The starting design is a 68-residue minibinder that rests its first and third helices against the target, a DUF159 family protein from a Chloroflexota bacterium. The structures and binding effects described here are model predictions, not experimental findings.

Target sequence: MCGAARFRWKDLLDPLIAKGIPIGPQPKPTQEPSATSADTDTLYESRYWSGEPILPVVHNGVLALCRWGNRNETRAYPPSGWAKHESYAAGVWDRYEPTMVTIPLVAGYEKGVWYGIDHGVRGLVVGAGADQRVYMLTTAADAAYAQLTDHDRMPWLIDQTVVVPHAGSRSQLRLW

Starting binder sequence: SLTPEQVRQSLDSIYNFLRRQFREKGLSSPEAQRELKRLEDAYRLFKAGELSAEELTEVFKDFIRFLQ

Co-folded model of the target and the binder:
């Protein structure tokens, strides 16, 4: 399970730049302020229990920024931030008509440990419009995750079988 | 690679998120209002076809740095 998560703005923004139309030589004045390239290290941290938590989701190439779960602000959806894979497989979520998505995270947090996420995690999106929200899918923790985090549930990691500690970059996080 | 429609939908989502973050921070200074206007003007120009997706993305990066 994962009570906080980090994503990198570069990872969301860079795929959105369309490949430009080939343009001949441009006499464009250089806008060469190469001094502010730290945006590649800018992270956003979302905590399920704070404020209005938000997670990025990608489905069919389209990015959306969704509310993370439900902290009892509505009775329409489960009062959680997570969905167990076992419950999803058993059809417990079918009445919400969920869409399986990618949550493009770079780190997750469990019990004092930040760990790296290589390819994001799977999630379930329910609702539409302003009511849309995402639940992080979880599985039983493997031995390595349980030993690192002292927890028996883990996010459903995409194409990843080992987690390691994640320290963040030096140009990184706002200290709150 | 992404289609133009996928890019537009994604940029719309980011724009709406950034405006919500600005509102939630309760910013009201003249500097903050100028930053919001720059964001809104850039988005309007993008929707009108007068600003590229790359240019709008750079405005988004600047606004994110301002909020942080």
């Amino acid at each position: 399970m994962c009570g906080a998560a980090r994503f990198r703005w570069k990872d969301l923004l860079d795929p959105l730049i369309a490949k430009g139309i080939p343009i001949g030589p441009q006499p464009k004045p250089t806008q060469e302020p190469s001094a502010t390239s730290a945006d590649t290290d800018t992270l956003y941290e979302s905590r399920y229990w704070s404020g209005e938590p938000i997670l990025p989701v990608v489905h069919n190439g389209v990015l959306a920024l969704c509310r993370w779960g439900n902290r009892n602000e509505t009775r329409a959806y489960p009062p959680s931030g997570w969905a167990k894979h076992e419950s999803y497989a058993a059809g417990v979520w079918d009445r919400y008509e969920p869409t399986m998505v990618t949550i493009p995270l770079v780190a997750g947090y469990e019990k004092g440990v930040w760990y790296g996420i290589d390819h994001g995690v799977r999630g379930l999106v329910v609702g539409a419009g302003a009511d849309q929200r995402v639940y992080m899918l979880t599985t039983a923790a493997d031995a390595a995750y349980a030993q690192l985090t002292d927890h028996d549930r883990m996010p459903w990691l995409i194409d990843q079988t080992v987690v390691v500690p994640h320290a963040g970059s030096r140009s990184q996080l706002r200290l709150w | 690679s992404l289609t133009p429609e996928q890019v537009r939908q994604s940029l719309d989502s980011i724009y709406n998120f950034l405006r919500r973050q600005f509102r939630e921070k309760g910013l009201s200074s003249p500097e903050a209002q100028r930053e919001l206007k720059r964001l809104e003007d850039a988005y309007r120009l993008f929707k009108a076809g007068e600003l590229s997706a790359e240019e709008l993305t750079e405005v988004f990066k600047d606004f994110i740095r301002f909020l942080q």

The binder's first helix runs along the target strand from Val62 to Leu65, hydrogen bonding to the backbone, while its third helix lies against target Trp9, Leu13 and Ile17. Each variant is built on, and compared with, the best design so far, called the incumbent.

The first variant is Q9L/S13W/F60W. Binder Gln9 touches target Val62, Ser13 hydrogen bonds to the backbone of target Leu65, and Phe60 grazes target Leu13. On the matter of these mutations, predicted binding suffers. No reliable pose emerges. Tryptophan at position 13 gives up the serine hydroxyl and may crowd the strand, though its effect is not isolated.

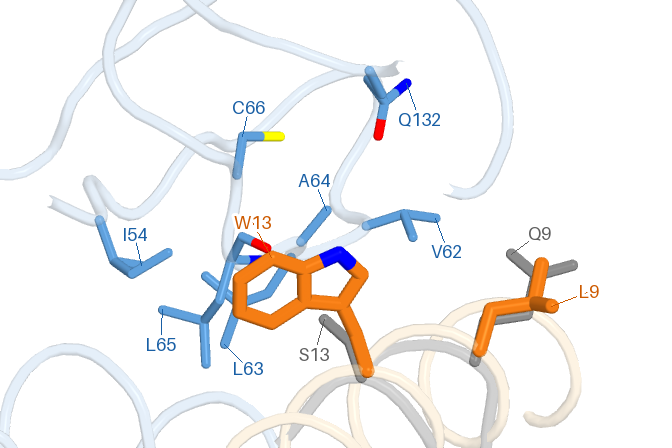
S13W and Q9L laid onto the earlier pose near target Val62 to Leu65, with old side chains gray, new ones orange and target residues blue. Only one of the repeated predictions is pictured each time, with dashes for its possible hydrogen bonds; some don't hold up in repeat predictions, and the text doesn't count them.

K61Y replaces a third-helix lysine that contacts target Leu13. This variant is predicted to show much stronger binding than the incumbent. The tyrosine keeps Leu13, adds target Lys10 and Thr40, and hydrogen bonds to target Asp14. Its ring probably covers more of this partly nonpolar patch while the hydroxyl serves the polar edge. K61Y is carried forward.

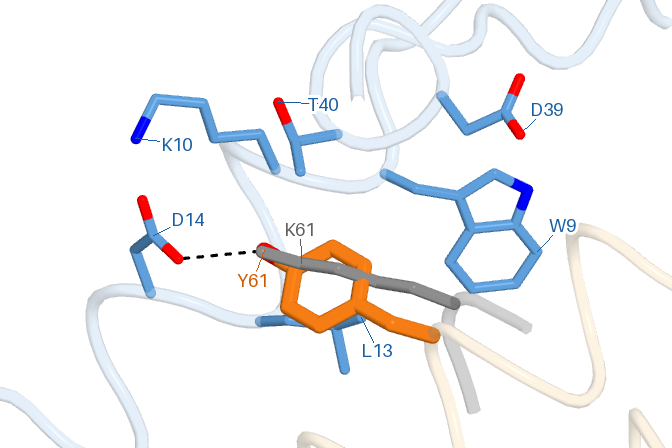
K61Y beside target Lys10, Leu13, Asp14 and Thr40.

Q6Y/F17R/Q21R alters the first helix. Binder Gln6 hydrogen bonds to the backbone of target Asn60, Phe17 nestles among target Trp9, Tyr44, Ile54 and Leu65, and Gln21 brushes target Tyr44. Against the target, the set makes for a far worse predicted binder. It has no dependable placement, and putting a charge in the hydrophobic pocket of Phe17 is one plausible cause.

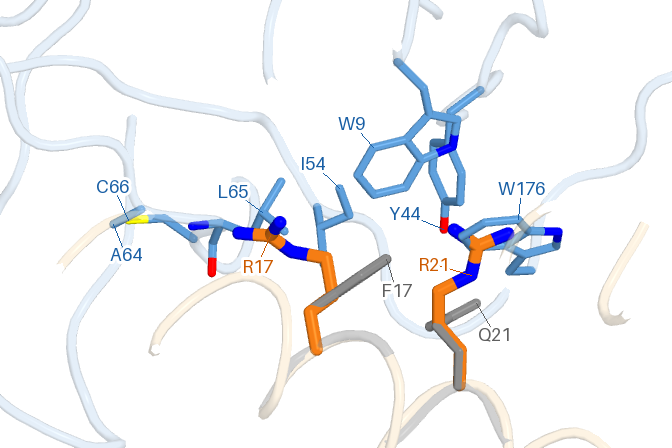
F17R and Q21R laid onto the earlier pose near target Trp9, Tyr44, Ile54 and Leu65.

Q6I/S52W/Y61L changes binder Gln6, the newly added Tyr61, and Ser52, a loop residue without lasting target contact. Taken together, these appear to disfavor binding strongly in the model. The binder's position becomes uncertain. Neither isoleucine nor leucine can supply the side-chain hydrogen bonds of the residues they replace, which may contribute.

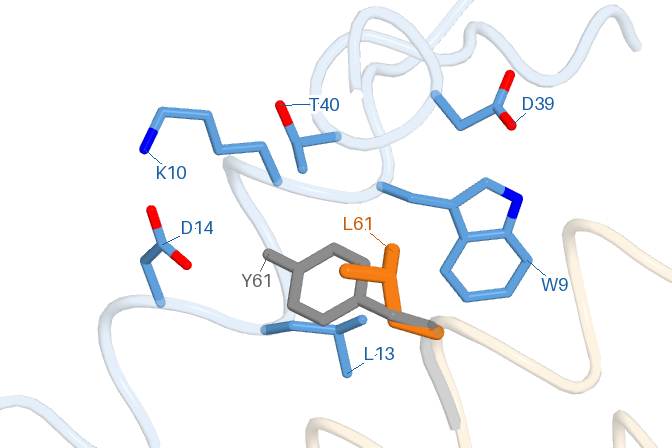
Y61L laid onto the earlier pose near target Lys10, Leu13 and Asp14.

E54K/Y61K/I64P falls within the third helix, where binder Glu54 touches target Ile17, Tyr61 covers target Leu13, and Ile64 meets target Trp9. Predicted binding suffers greatly, and no convincing complex forms. Proline lacks the backbone NH that a helix relies on, making it a suspect, but the tyrosine is removed at the same time.

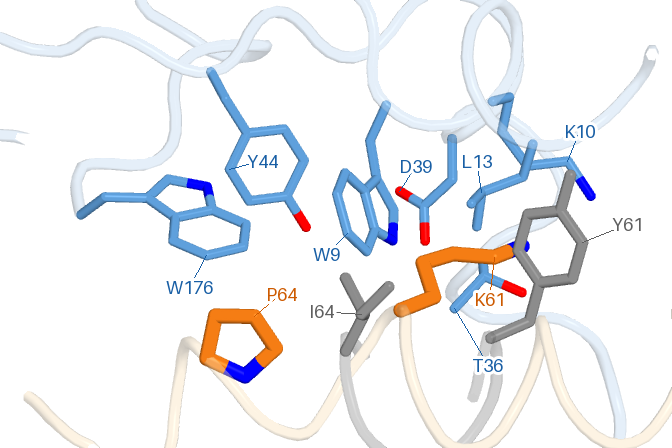
Y61K and I64P near target Trp9, Lys10 and Leu13.

In Q9R/E54K/T57V, the original binder residues contact target Val62, Ile17, and both Leu13 and Ile17, respectively. The variant is predicted to bind more strongly than the incumbent. Each new side chain keeps the same partners, and binder Gln21 now lies against target Tyr44 and hydrogen bonds to it. Valine trades threonine's hydroxyl for a methyl, which should suit its aliphatic neighbors, although credit cannot be divided. All three mutations are retained.

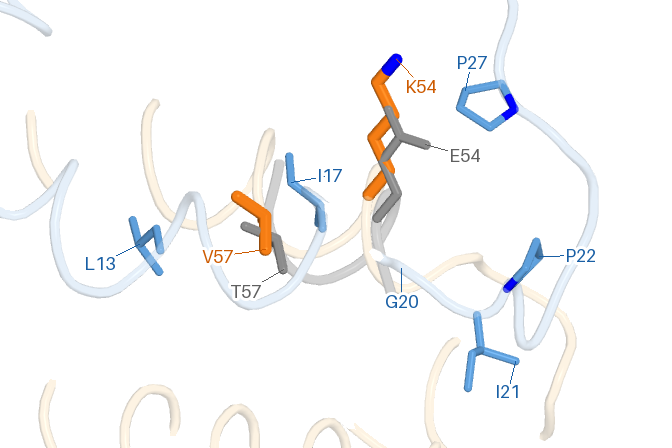
T57V and E54K beside target Leu13 and Ile17.

K37R changes a second-helix residue with no persistent contact with the target. It makes for a worse predicted binder. The arginine also stays clear of the target, so contacts do not explain the decline.

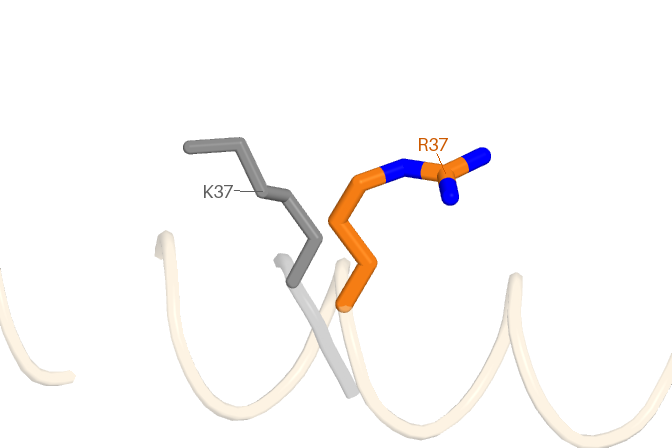
K37R, with no target residue close enough to be drawn.

I14M/E50D/E55T involves binder Ile14, which touches target Leu13 and Leu63, along with Glu50 and Glu55, which skim target Pro25 and Pro27. The combination appears to weigh heavily against binding in the model, leaving no trustworthy pose. Flexible methionine may fit between the leucines less well than branched isoleucine, but it is not tested alone.

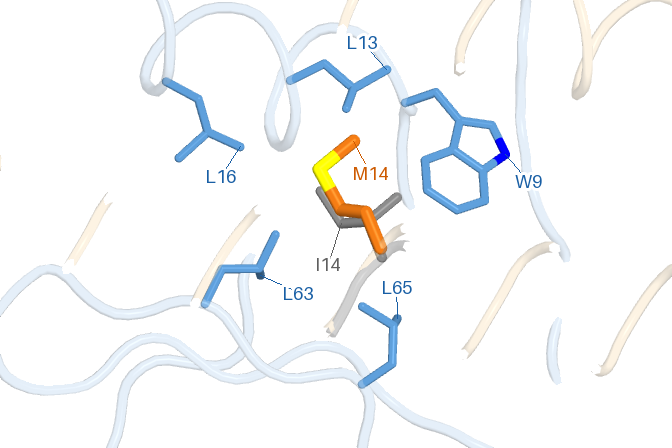
I14M laid onto the earlier pose near target Leu13 and Leu63.

S10Y replaces a binder serine that sits against target Leu16 and Leu63 and hydrogen bonds to the Leu63 backbone. Predicted binding suffers severely. The binder can no longer be placed with confidence. The likely reason is that the helix approaches too closely here to admit a ring, and a tyrosine hydroxyl extends too far to reproduce the bond.

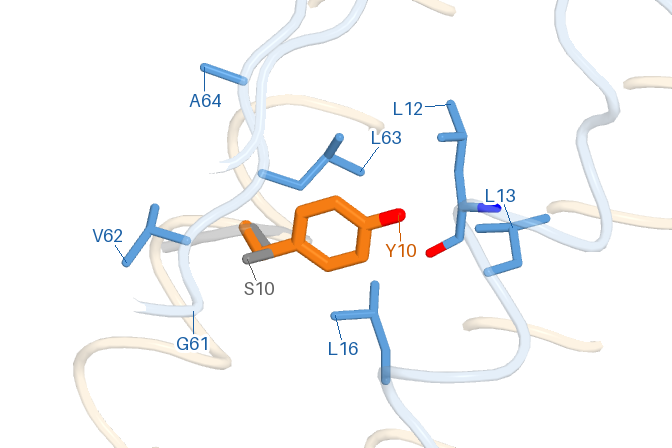
S10Y laid onto the earlier pose near target Leu16 and Leu63.

A48K alters a second-helix alanine that makes no stable target contact. This variant is expected to bind more strongly than the incumbent. The lysine forms no steady contact either, so the interface offers no explanation. A48K is carried forward.

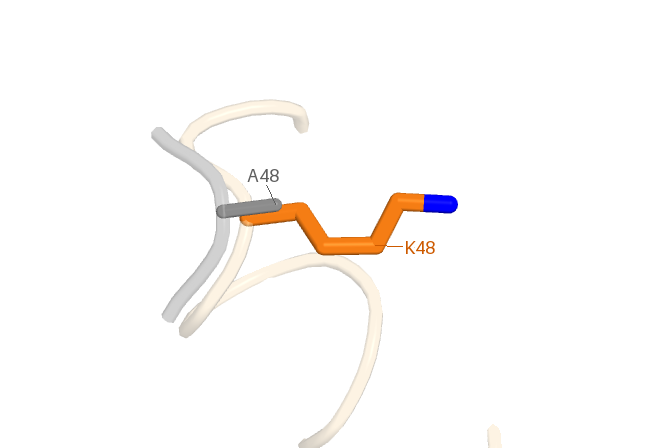
A48K, with no target residue near enough to be drawn.

K37R/L51M/E58Q changes binder Lys37 and Glu58, neither in regular contact with the target, and Leu51, which lightly touches target Ile23 to Pro25. It makes for an essentially unchanged predicted binder. None of the new side chains engages the target steadily, and the penalty of K37R alone is not evident in this company. The incumbent stays.

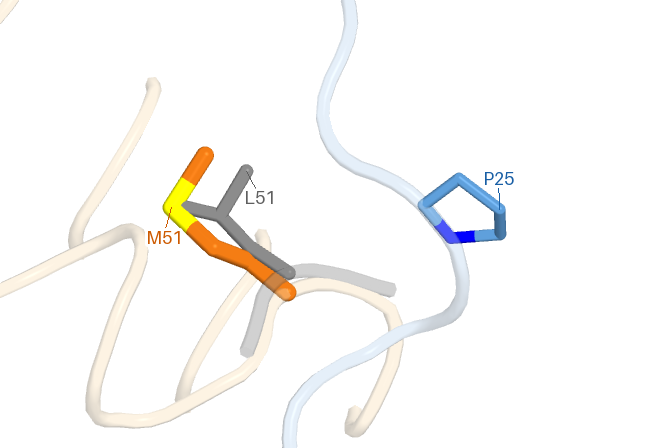
L51M near target Pro25.

F17I changes the binder residue enclosed by target Trp9, Tyr44, Ile54 and Leu65. Taken on its own, it appears to disfavor binding strongly in the model. Isoleucine reaches the same partners and binder Arg20 gains a hydrogen bond to target Tyr44, but binder Gln6 loses its bond to target Asn60. The smaller, nonaromatic side chain probably fills the pocket less well, so hydrophobicity alone seems insufficient.

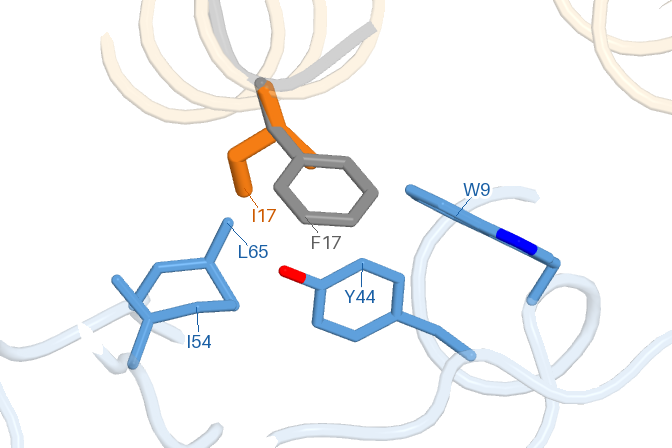
F17I among target Trp9, Tyr44, Ile54 and Leu65, with the old binder laid onto the new pose.

Y61K restores the original lysine in place of a tyrosine now touching target Lys10, Leu13 and Ser37 and hydrogen bonding to target Asp14. Predicted binding is about the same. The pose shifts, and the lysine contacts target Leu13 and Thr40 and forms a salt bridge with Asp14. That bridge, absent from the starting design, may offset the lost ring, suggesting that tyrosine's earlier advantage depends on context. The incumbent keeps Tyr61.

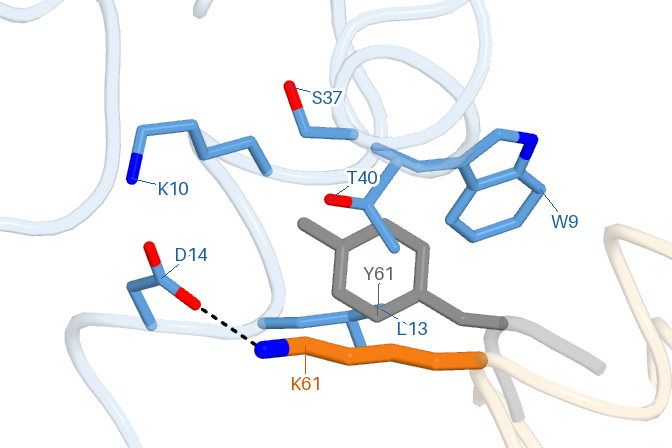
Y61K near target Leu13, Asp14 and Thr40.

V7W/F46W/S52F enlarges three binder residues. Val7 touches target Leu16 and Ile23, Phe46 also meets Ile23, and Ser52 skirts the target stretch from Ile23 to Pro27. The variant is predicted to bind far more weakly than the incumbent. Binder Trp7 contacts target Leu16 and Ala18, Phe52 reaches target Pro22 and Gln26, and Trp46 has no steady partner. The contacts with target Ile23 are gone, perhaps because the added bulk displaces that segment.

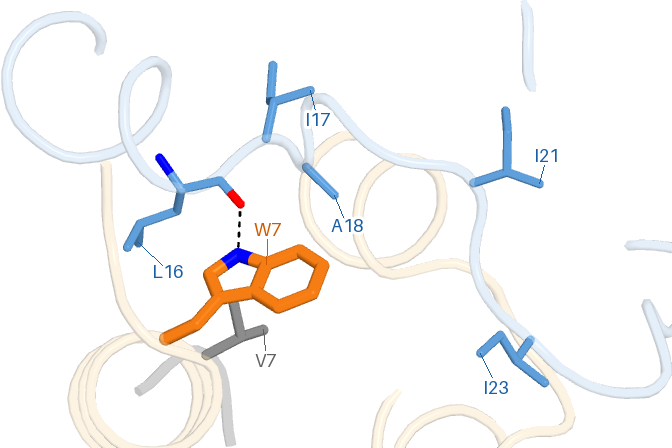
V7W near target Leu16, Ala18 and Ile23.

R20Y/Y61W/I64V changes binder Arg20, which grazes target Leu65, Tyr61 over target Leu13, and Ile64 against target Trp9. It makes for a better predicted binder. Tyr20 lies against target Glu52 and hydrogen bonds to it, while Val64 keeps the Trp9 contact. Binder Trp61 gives up the bond to target Asp14 but spans target Trp9, Lys10, Leu13, Asp39 and Thr42. Both the broader ring and the new hydrogen bond plausibly help, and all three mutations are retained.

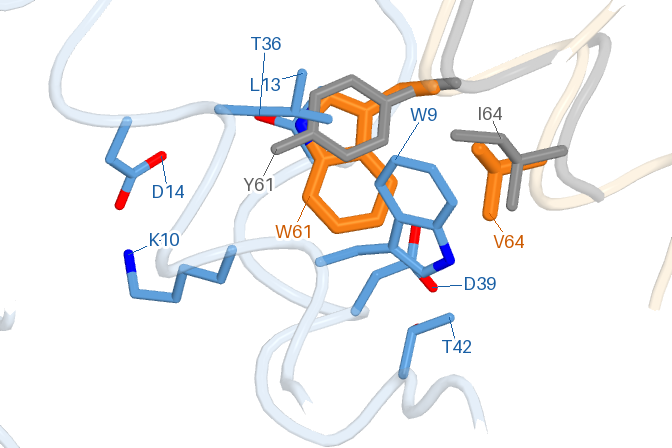
Y61W and I64V near target Trp9, Lys10, Leu13, Asp39 and Thr42.

Y20I replaces the binder tyrosine paired with target Glu52. Taken on its own, it appears to disfavor binding in the model. The pose shifts and the isoleucine finds no lasting partner, probably because it lacks both the reach and the hydroxyl to engage the carboxylate.

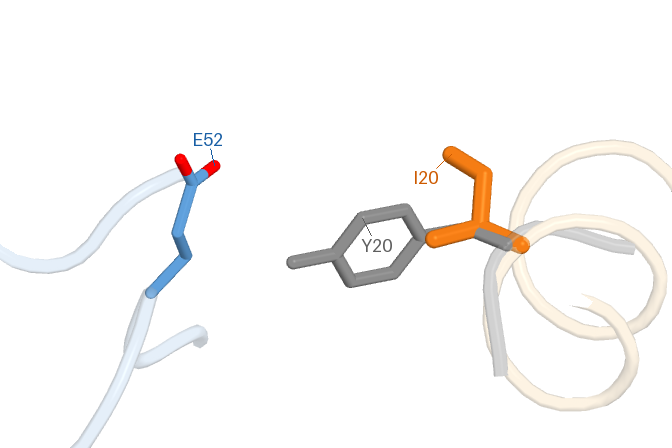
Y20I near target Glu52.

Q6F/R38E/S52K changes binder Gln6, which bonds to the backbone of target Asn60 and touches Gly61 and Val62, together with Arg38, in faint contact with target Gln31, and the unengaged Ser52. Predicted binding suffers greatly, with no credible pose. Every variant replacing Gln6 fares this way, consistent with a need for its amide, though each carries other mutations.

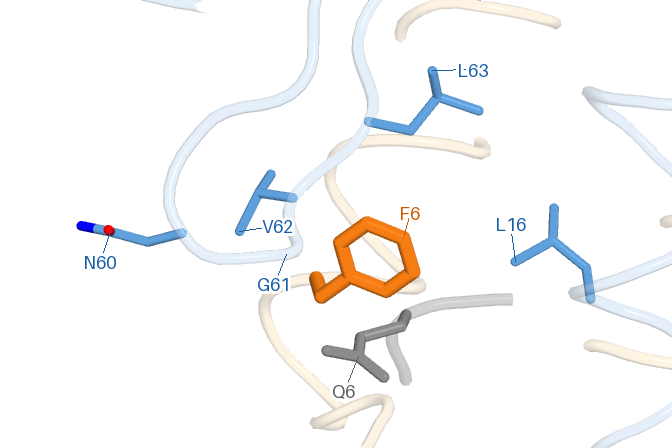
Q6F laid onto the earlier pose near target Asn60, Gly61 and Val62.

W61K replaces the binder tryptophan that stretches from target Trp9 and Leu13 to Asp39 and Thr42. The variant is expected to bind far more weakly than the incumbent. Lysine keeps only Leu13 among those partners and forms a salt bridge with target Asp14. The binder gains contacts with target Leu16 and Ile23, but its Gln21 no longer rests against target Tyr44. A salt bridge that could stand in for tyrosine apparently cannot replace tryptophan's wider coverage.

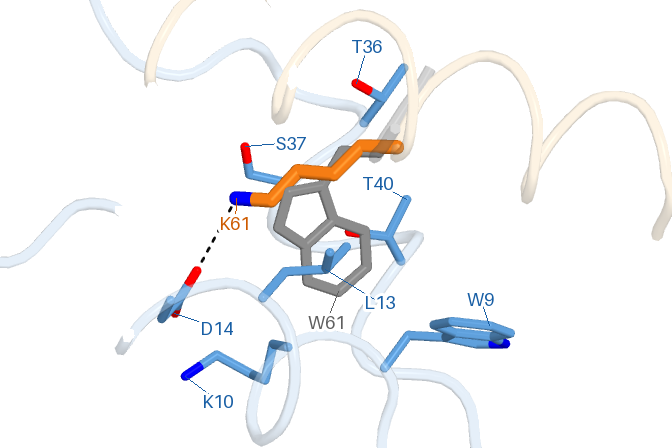
W61K near target Trp9, Lys10, Leu13 and Asp14.

The best design overall is therefore Q9R/R20Y/A48K/E54K/T57V/K61W/I64V. It has a confidently modelled interface and is predicted to bind far better than the starting design.

Final binder sequence: SLTPEQVRRSLDSIYNFLRYQFREKGLSSPEAQRELKRLEDAYRLFKKGELSAKELVEVFWDFVRFLQ

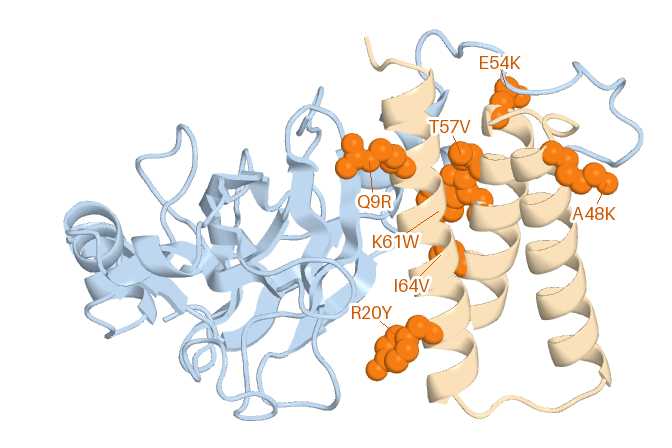
The final complex, with the target pale blue, the binder pale orange, and side chains that differ from the start as orange spheres.

The predictions favor a first helix held close to the target strand, with a small serine at binder position 10 and, on less direct evidence, Ser13 and Gln6 also bonding to the target backbone. Binder position 17 favors phenylalanine in the pocket of target Trp9, Tyr44, Ile54 and Leu65, with Ile14 nearby against target Leu63. At the polar rim, binder Tyr20 and Gln21 supply hydrogen bonds to target Glu52 and Tyr44. On the third helix, the favored arrangement is a broad tryptophan at position 61 over target Trp9 and Leu13, flanked by compact valines at 57 and 64, with binder Arg65 pairing with target Asp39.

The predictions argue against a bulky ring at binder position 10, isoleucine at 17 or 20, and lysine in place of Trp61. Evidence from combined mutations also cautions against replacing Gln6, adding bulk at 7 or 13, burying a charge at 17, and placing proline in the third helix.